# Substitutions in a minibinder against MraZ

The target is the transcriptional regulator MraZ from Acetobacteraceae.

Target sequence: MSVFLGTHQNRLDAKGRVSIPAAFRTALRSQAAAGESLVILRPSHLHPCIEAWPPAAFAALSQPLDRMDIFSDDHDDLAAALYADAYPMDADREGRIILPEPLKEHAGLTEAVAFMGVGKTFQIWEPAAAERRRAEARTRSRALSGARPAPRPEADA

Starting binder sequence: SGLTPEEAAEEERKHREKLGRIAKIMTEVPDEQGIKDPAQRSEFKANTLLNITDRFQARMAARAAQ

Here is the predicted structure of the unmutated complex.
Amino acid sequence: MSVFLGTHQNRLDAKGRVSIPAAFRTALRSQAAAGESLVILRPSHLHPCIEAWPPAAFAALSQPLDRMDIFSDDHDDLAAALYADAYPMDADREGRIILPEPLKEHAGLTEAVAFMGVGKTFQIWEPAAAERRRAEARTRSRALSGARPAPRPEADA
Amino acid sequence: SGLTPEEAAEEERKHREKLGRIAKIMTEVPDEQGIKDPAQRSEFKANTLLNITDRFQARMAARAAQ
């Protein structure tokens, strides 16, 4: 099972290229089938970020559609929401992808990007926005646990 | 004019009903292939419904401009 962990920052160059972190490339390649793109990118409508999906996980998005009449307006709207703004991406020999301009604008990317692992997928963020999102997640996690970490041992003399 | 207030209100009601139907199906479908983290599933559903709403708003804006 491939998992995307941690937050990694890389430079976005003048041509819109950015290196996918080596650990994330390894996880993507471990899932890659012959003829598939390396990764699928699409905009998040919840956050100012880009969602990054392994193609196999992206293919599983059709499950709710299987419960719908294929000729219905509901099916068409859901299918468009899932797939219409998706960009399949391949990396060059050095592991870089070219970010489409609409996605850079959506996430507010300029000189650097943060790659944030979120388990089965990852996200591409403007670095300060990523830090704010991570801070929010830490606060929510403390509230859910109900327990605080033990205090640090008393200071040495 | 492309769209009266009454027509816009009716389209909004239809849109809300559509979101309810889609949200129900997305909640009821088992995730055999994948995302088991409840927070990640919730964000996926919310993101999808917002995408549908954004596309609806774009269509309504286009009609209003006719």

All structures and effects are computational predictions, with no laboratory measurement behind them.

## The helix faces near target P64 and A81

Modeling suggests that, upon substitution of I to R at position 52, the binder loses much of its affinity. In helix 2, I52 rests against target D77 and A81, whereas the variant cannot be placed reliably. A long, charged side chain probably fits this spot poorly, despite the nearby aspartate.

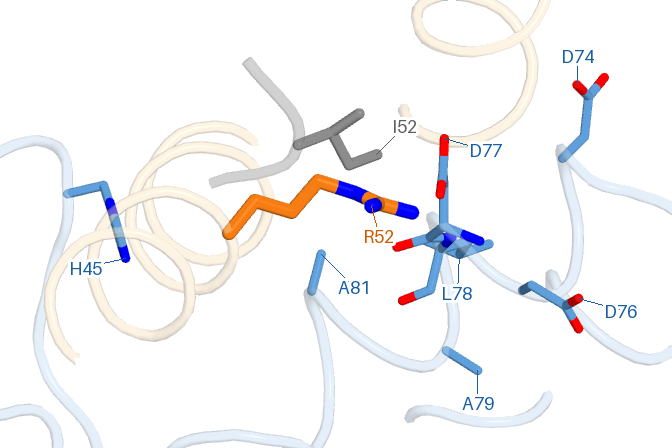
I to R at position 52, overlaid on the earlier pose near target D77 and A81, with the old side chain gray, the new one orange and target residues blue. Throughout, dashed lines are the polar contacts of just the one model drawn; only those that persist from model to model count as bonds in the text.

The variant with M to W at position 26 is predicted to bind about as strongly as the incumbent, the best design so far. This helix 1 residue keeps its contact with target P64 and adds a hydrogen bond to the backbone of target L61, without evident benefit.

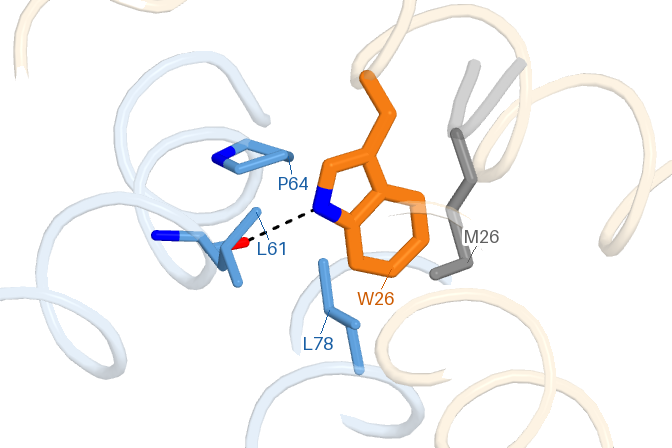
M to W at position 26, with target L61, P64 and L78.

With I to L at position 22, the modeled binder appears to bind about as tightly. Leucine preserves helix 1 packing against target M68 and D74 but loses target L78, a difference that seems tolerable.

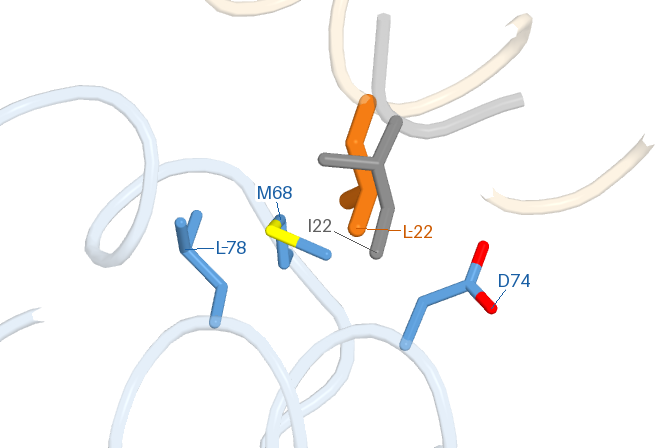
I to L at position 22, with target M68, D74 and L78.

For R to L at position 55, predicted binding is far lower. R55, in helix 2, lies against target A80, and the variant has no dependable docked arrangement. Leucine may lack the reach or charge suited to a surface flanked by target D77 and D85.

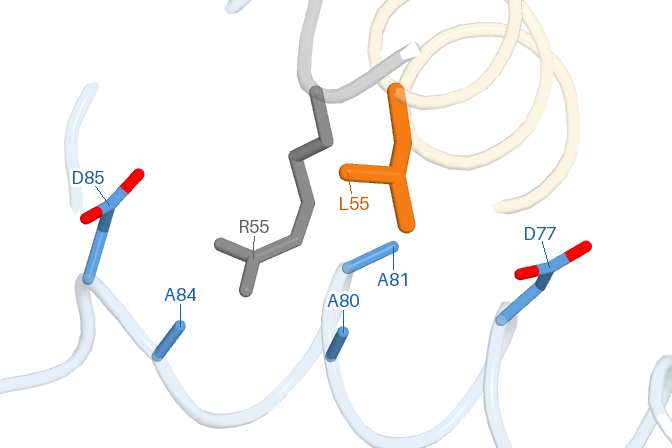
R to L at position 55, with target D77, A80 and D85.

## The target loop at H45 and L46

Modeling suggests that the binder retains its affinity upon substitution of N to E at position 47. In helix 2, N47 hydrogen-bonds to target E51 and the backbone of target H45. Glutamate keeps the backbone bond and forms a salt bridge with target R42, but repulsion from E51 may cancel that gain.

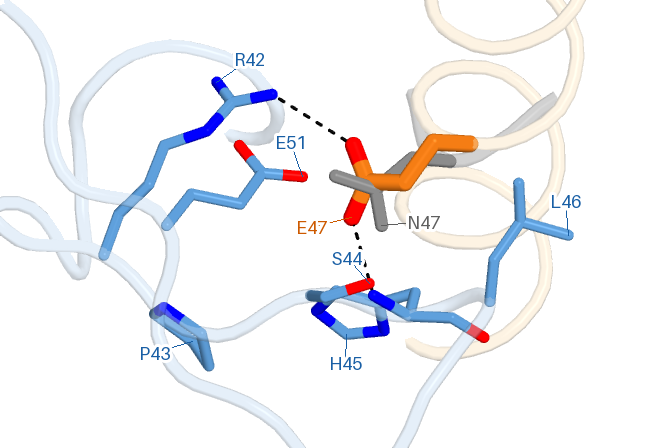
N to E at position 47, with target R42, H45 and E51.

The variant with N to S at position 47 is predicted to bind more strongly and becomes the incumbent. Serine keeps both hydrogen bonds and the contact with target L46, while giving up target S44. Binder T48 now meets target L82, so the smaller side chain may let helix 2 seat better.

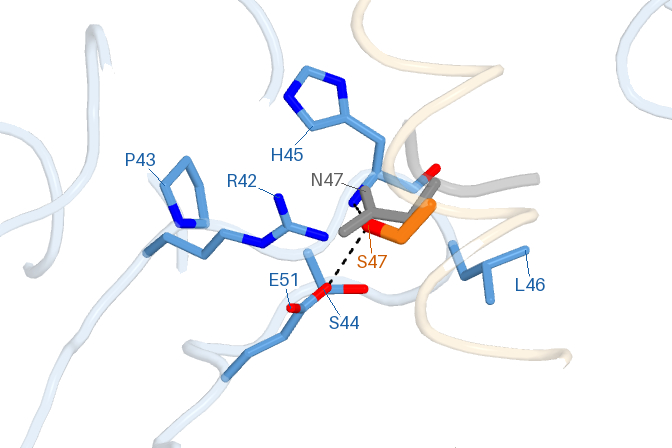
N to S at position 47, with target S44, H45, L46 and E51.

With L to Y at position 50, the binder is expected to bind less tightly. Both side chains reach from helix 2 to target H45 and L46. Contacts lost elsewhere, including binder F44 with target F58, suggest that the bulkier ring shifts the fit.

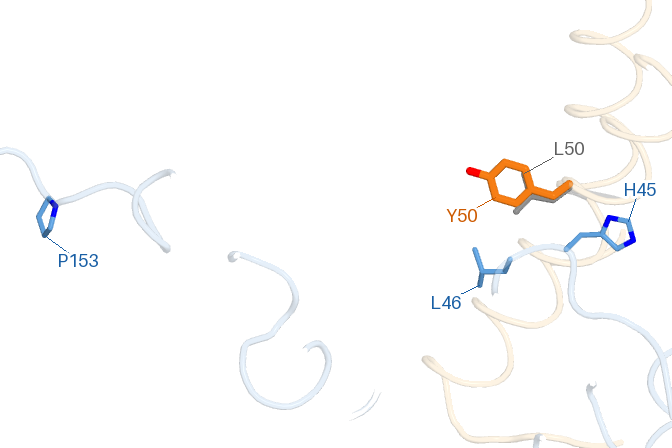
L to Y at position 50, with target H45 and L46.

For A to Y at position 46, computed binding is steady. This helix 2 position touches target L46 either way, and the ring finds no further partner.

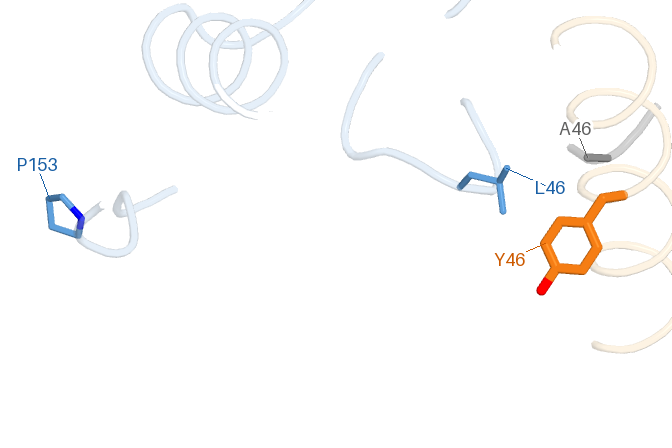
A to Y at position 46, with target L46 and P153.

## The patch around target W53 and the periphery

Modeling suggests a large loss of affinity upon substitution of F to K at position 44. F44 projects from helix 2 among target R42, W53, F58, L61 and L82, and the variant yields no trustworthy complex. Lysine would replace aromatic packing with a positive charge in a mostly nonpolar pocket beside an arginine, a likely cause.

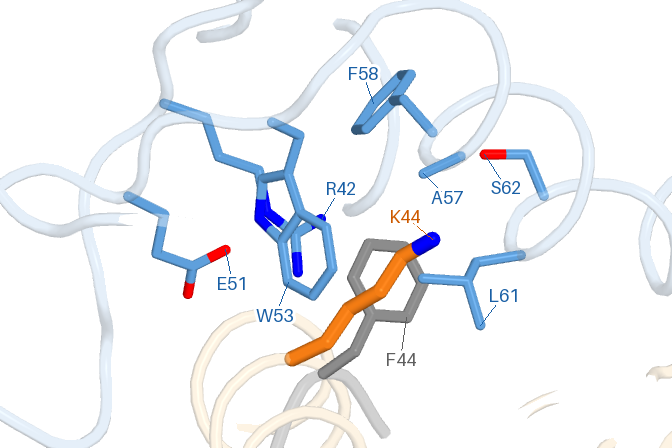
F to K at position 44, overlaid on the earlier pose near target R42, W53, F58 and L61.

The variant with L to H at position 19 is predicted to bind about as strongly as the incumbent. Neither residue at this helix 1 position makes a persistent target contact.

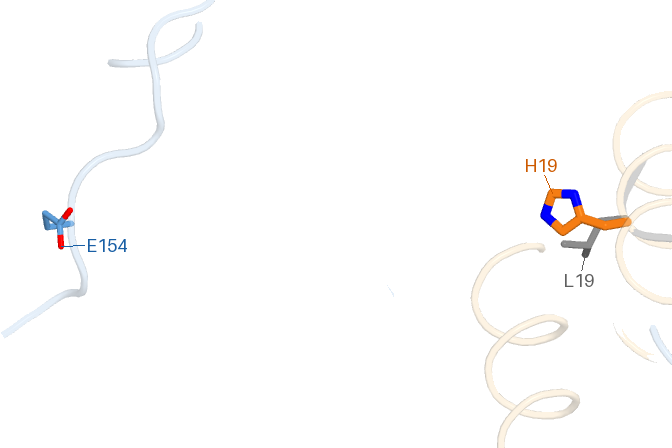
L to H at position 19, with target E154.

With Q to W at position 57, the modeled binder appears to bind less tightly. This helix 2 position has no stable target contact before or after, and the contacts offer no clear explanation.

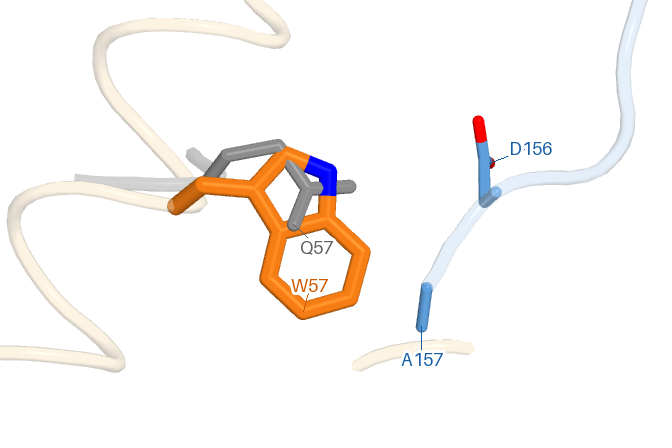
Q to W at position 57, with target D156 and A157.

For I to Q at position 35, predicted binding is essentially unchanged. I35, in the binder's loop, touches target W53, A57 and K120. Glutamine keeps none of these contacts, which suggests that they contribute little.

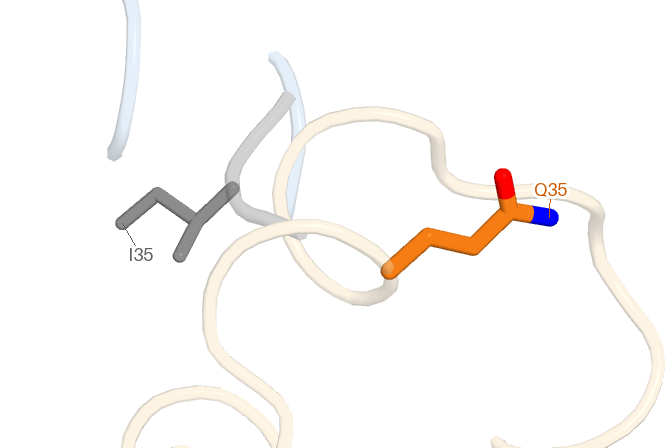
I to Q at position 35, with the old binder overlaid on the new pose and no target residue near enough to draw.

## The contact face of helix 2

Modeling suggests that affinity falls sharply upon substitution of R to H at position 55. In the incumbent, R55 touches target A80 and forms a salt bridge with target D85, while histidine holds no lasting contact. Together with the leucine variant, this points to a need for a long, positively charged side chain.

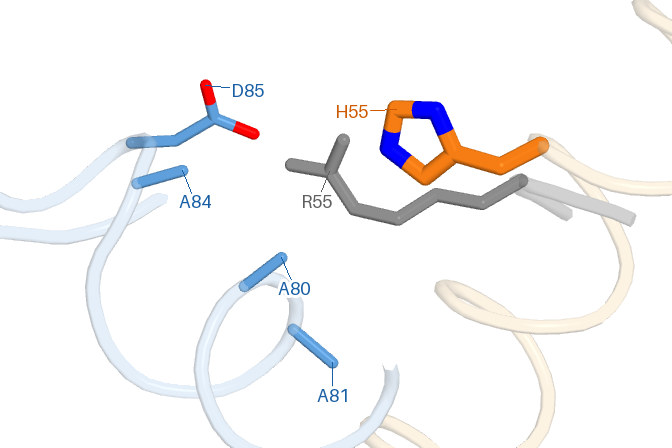
R to H at position 55, with target A80 and D85.

The variant with L to V at position 50 is expected to bind about as strongly as the incumbent. Valine keeps the contact with target H45 and loses target L46. The position seems to accept a smaller aliphatic residue more readily than tyrosine.

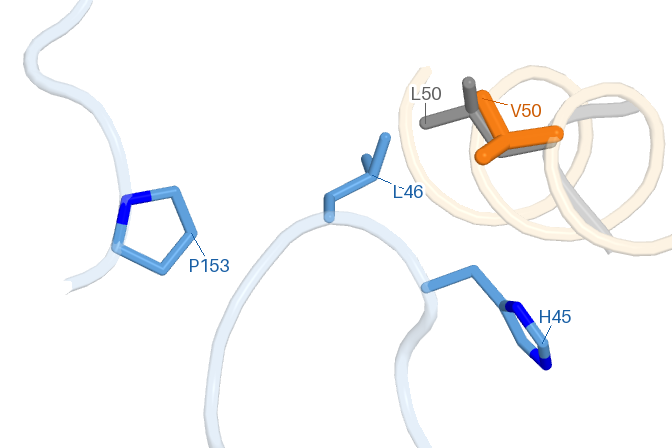
L to V at position 50, with target H45 and L46.

With T to Y at position 48, the binder is predicted to bind far less tightly. T48 hydrogen-bonds to target R42, and tyrosine exchanges that bond for packing against target R42, L61, L78 and L82. The lost bond, or crowding beside binder F44, may outweigh the broader contact.

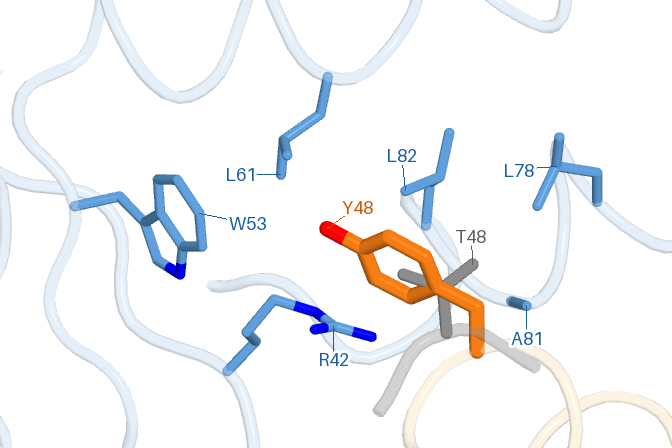
T to Y at position 48, with target R42, L61, L78 and L82.

## The surface around target L61

For P to Y at position 30, computed binding is higher, and the substitution joins S47 in the incumbent. P30, late in helix 1, only grazes target Q63. Tyrosine lies against target L61 and P64 and hydrogen-bonds to the L61 backbone, while binder E32 gains a salt bridge with target R67. These contacts may account for the gain, and removing proline may also steady the helix.

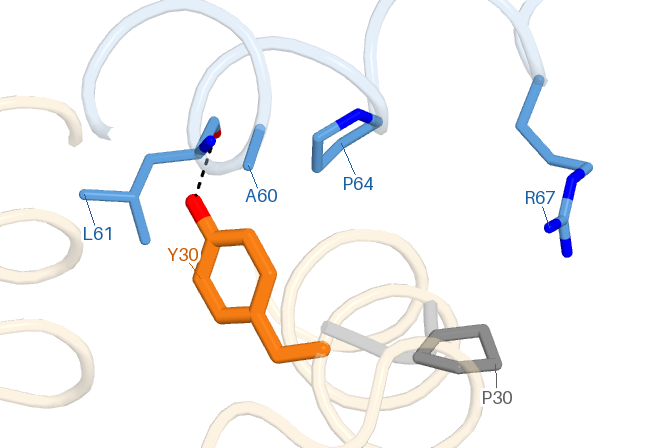
P to Y at position 30, with target L61, P64 and R67.

Modeling suggests that the binder loses affinity upon substitution of F to W at position 44. Tryptophan keeps target W53 and L61 and adds target A60, but loses target R42, F58 and L82. Binder Y30 also loses its hold on target L61. The larger ring probably cannot seat as phenylalanine does, although it costs less than lysine.

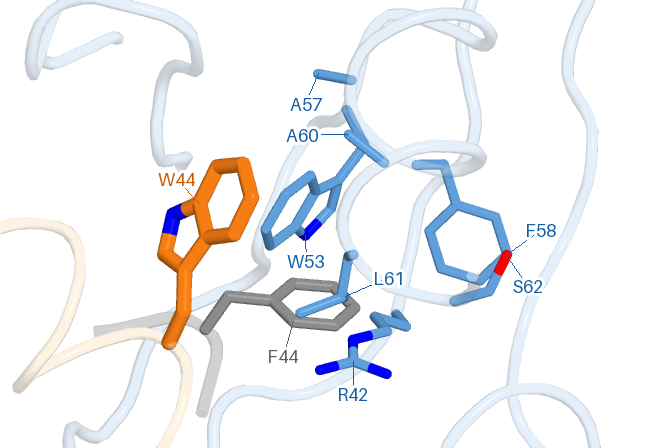
F to W at position 44, with target R42, W53, F58, A60 and L61.

## The whole interface

The best design carries N to S at position 47 and P to Y at position 30, and is predicted to bind far more strongly than the starting binder.

Final binder sequence: SGLTPEEAAEEERKHREKLGRIAKIMTEVYDEQGIKDPAQRSEFKASTLLNITDRFQARMAARAAQ

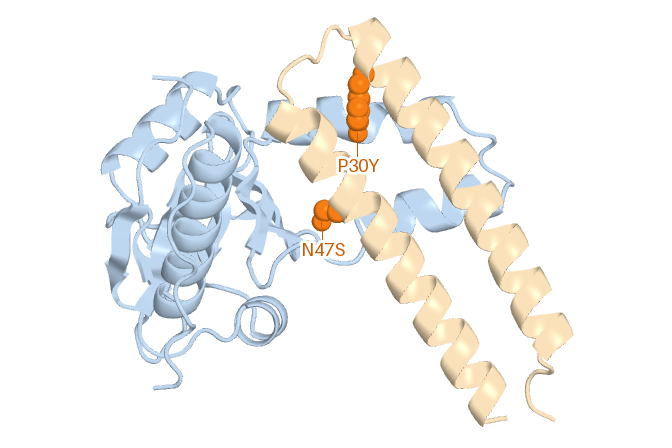
The final complex, with the target pale blue, the binder pale orange and the substituted side chains Y30 and S47 as orange spheres.

The predictions favor a binder anchored through helix 2: phenylalanine at position 44 in the pocket around target W53, nonpolar isoleucine at 52 against target A81, and arginine at 55 reaching target D85. They also favor small hydrogen-bonding residues, with serine at 47 facing target H45 and E51, and threonine at 48 facing target R42. On helix 1, they favor tyrosine at 30 against target L61 and P64, and accept the alternative hydrophobic residues tried at 22 and 26. Binder K18, R21 and R59 pair with target aspartates, and binder N51 and D54 hydrogen-bond to target H45, although no variant tests these positions.

The predictions disfavor positive charge at binder positions 44 and 52, shorter side chains lacking arginine's charge at 55, and larger aromatic residues at 44, 48, 50 and 57.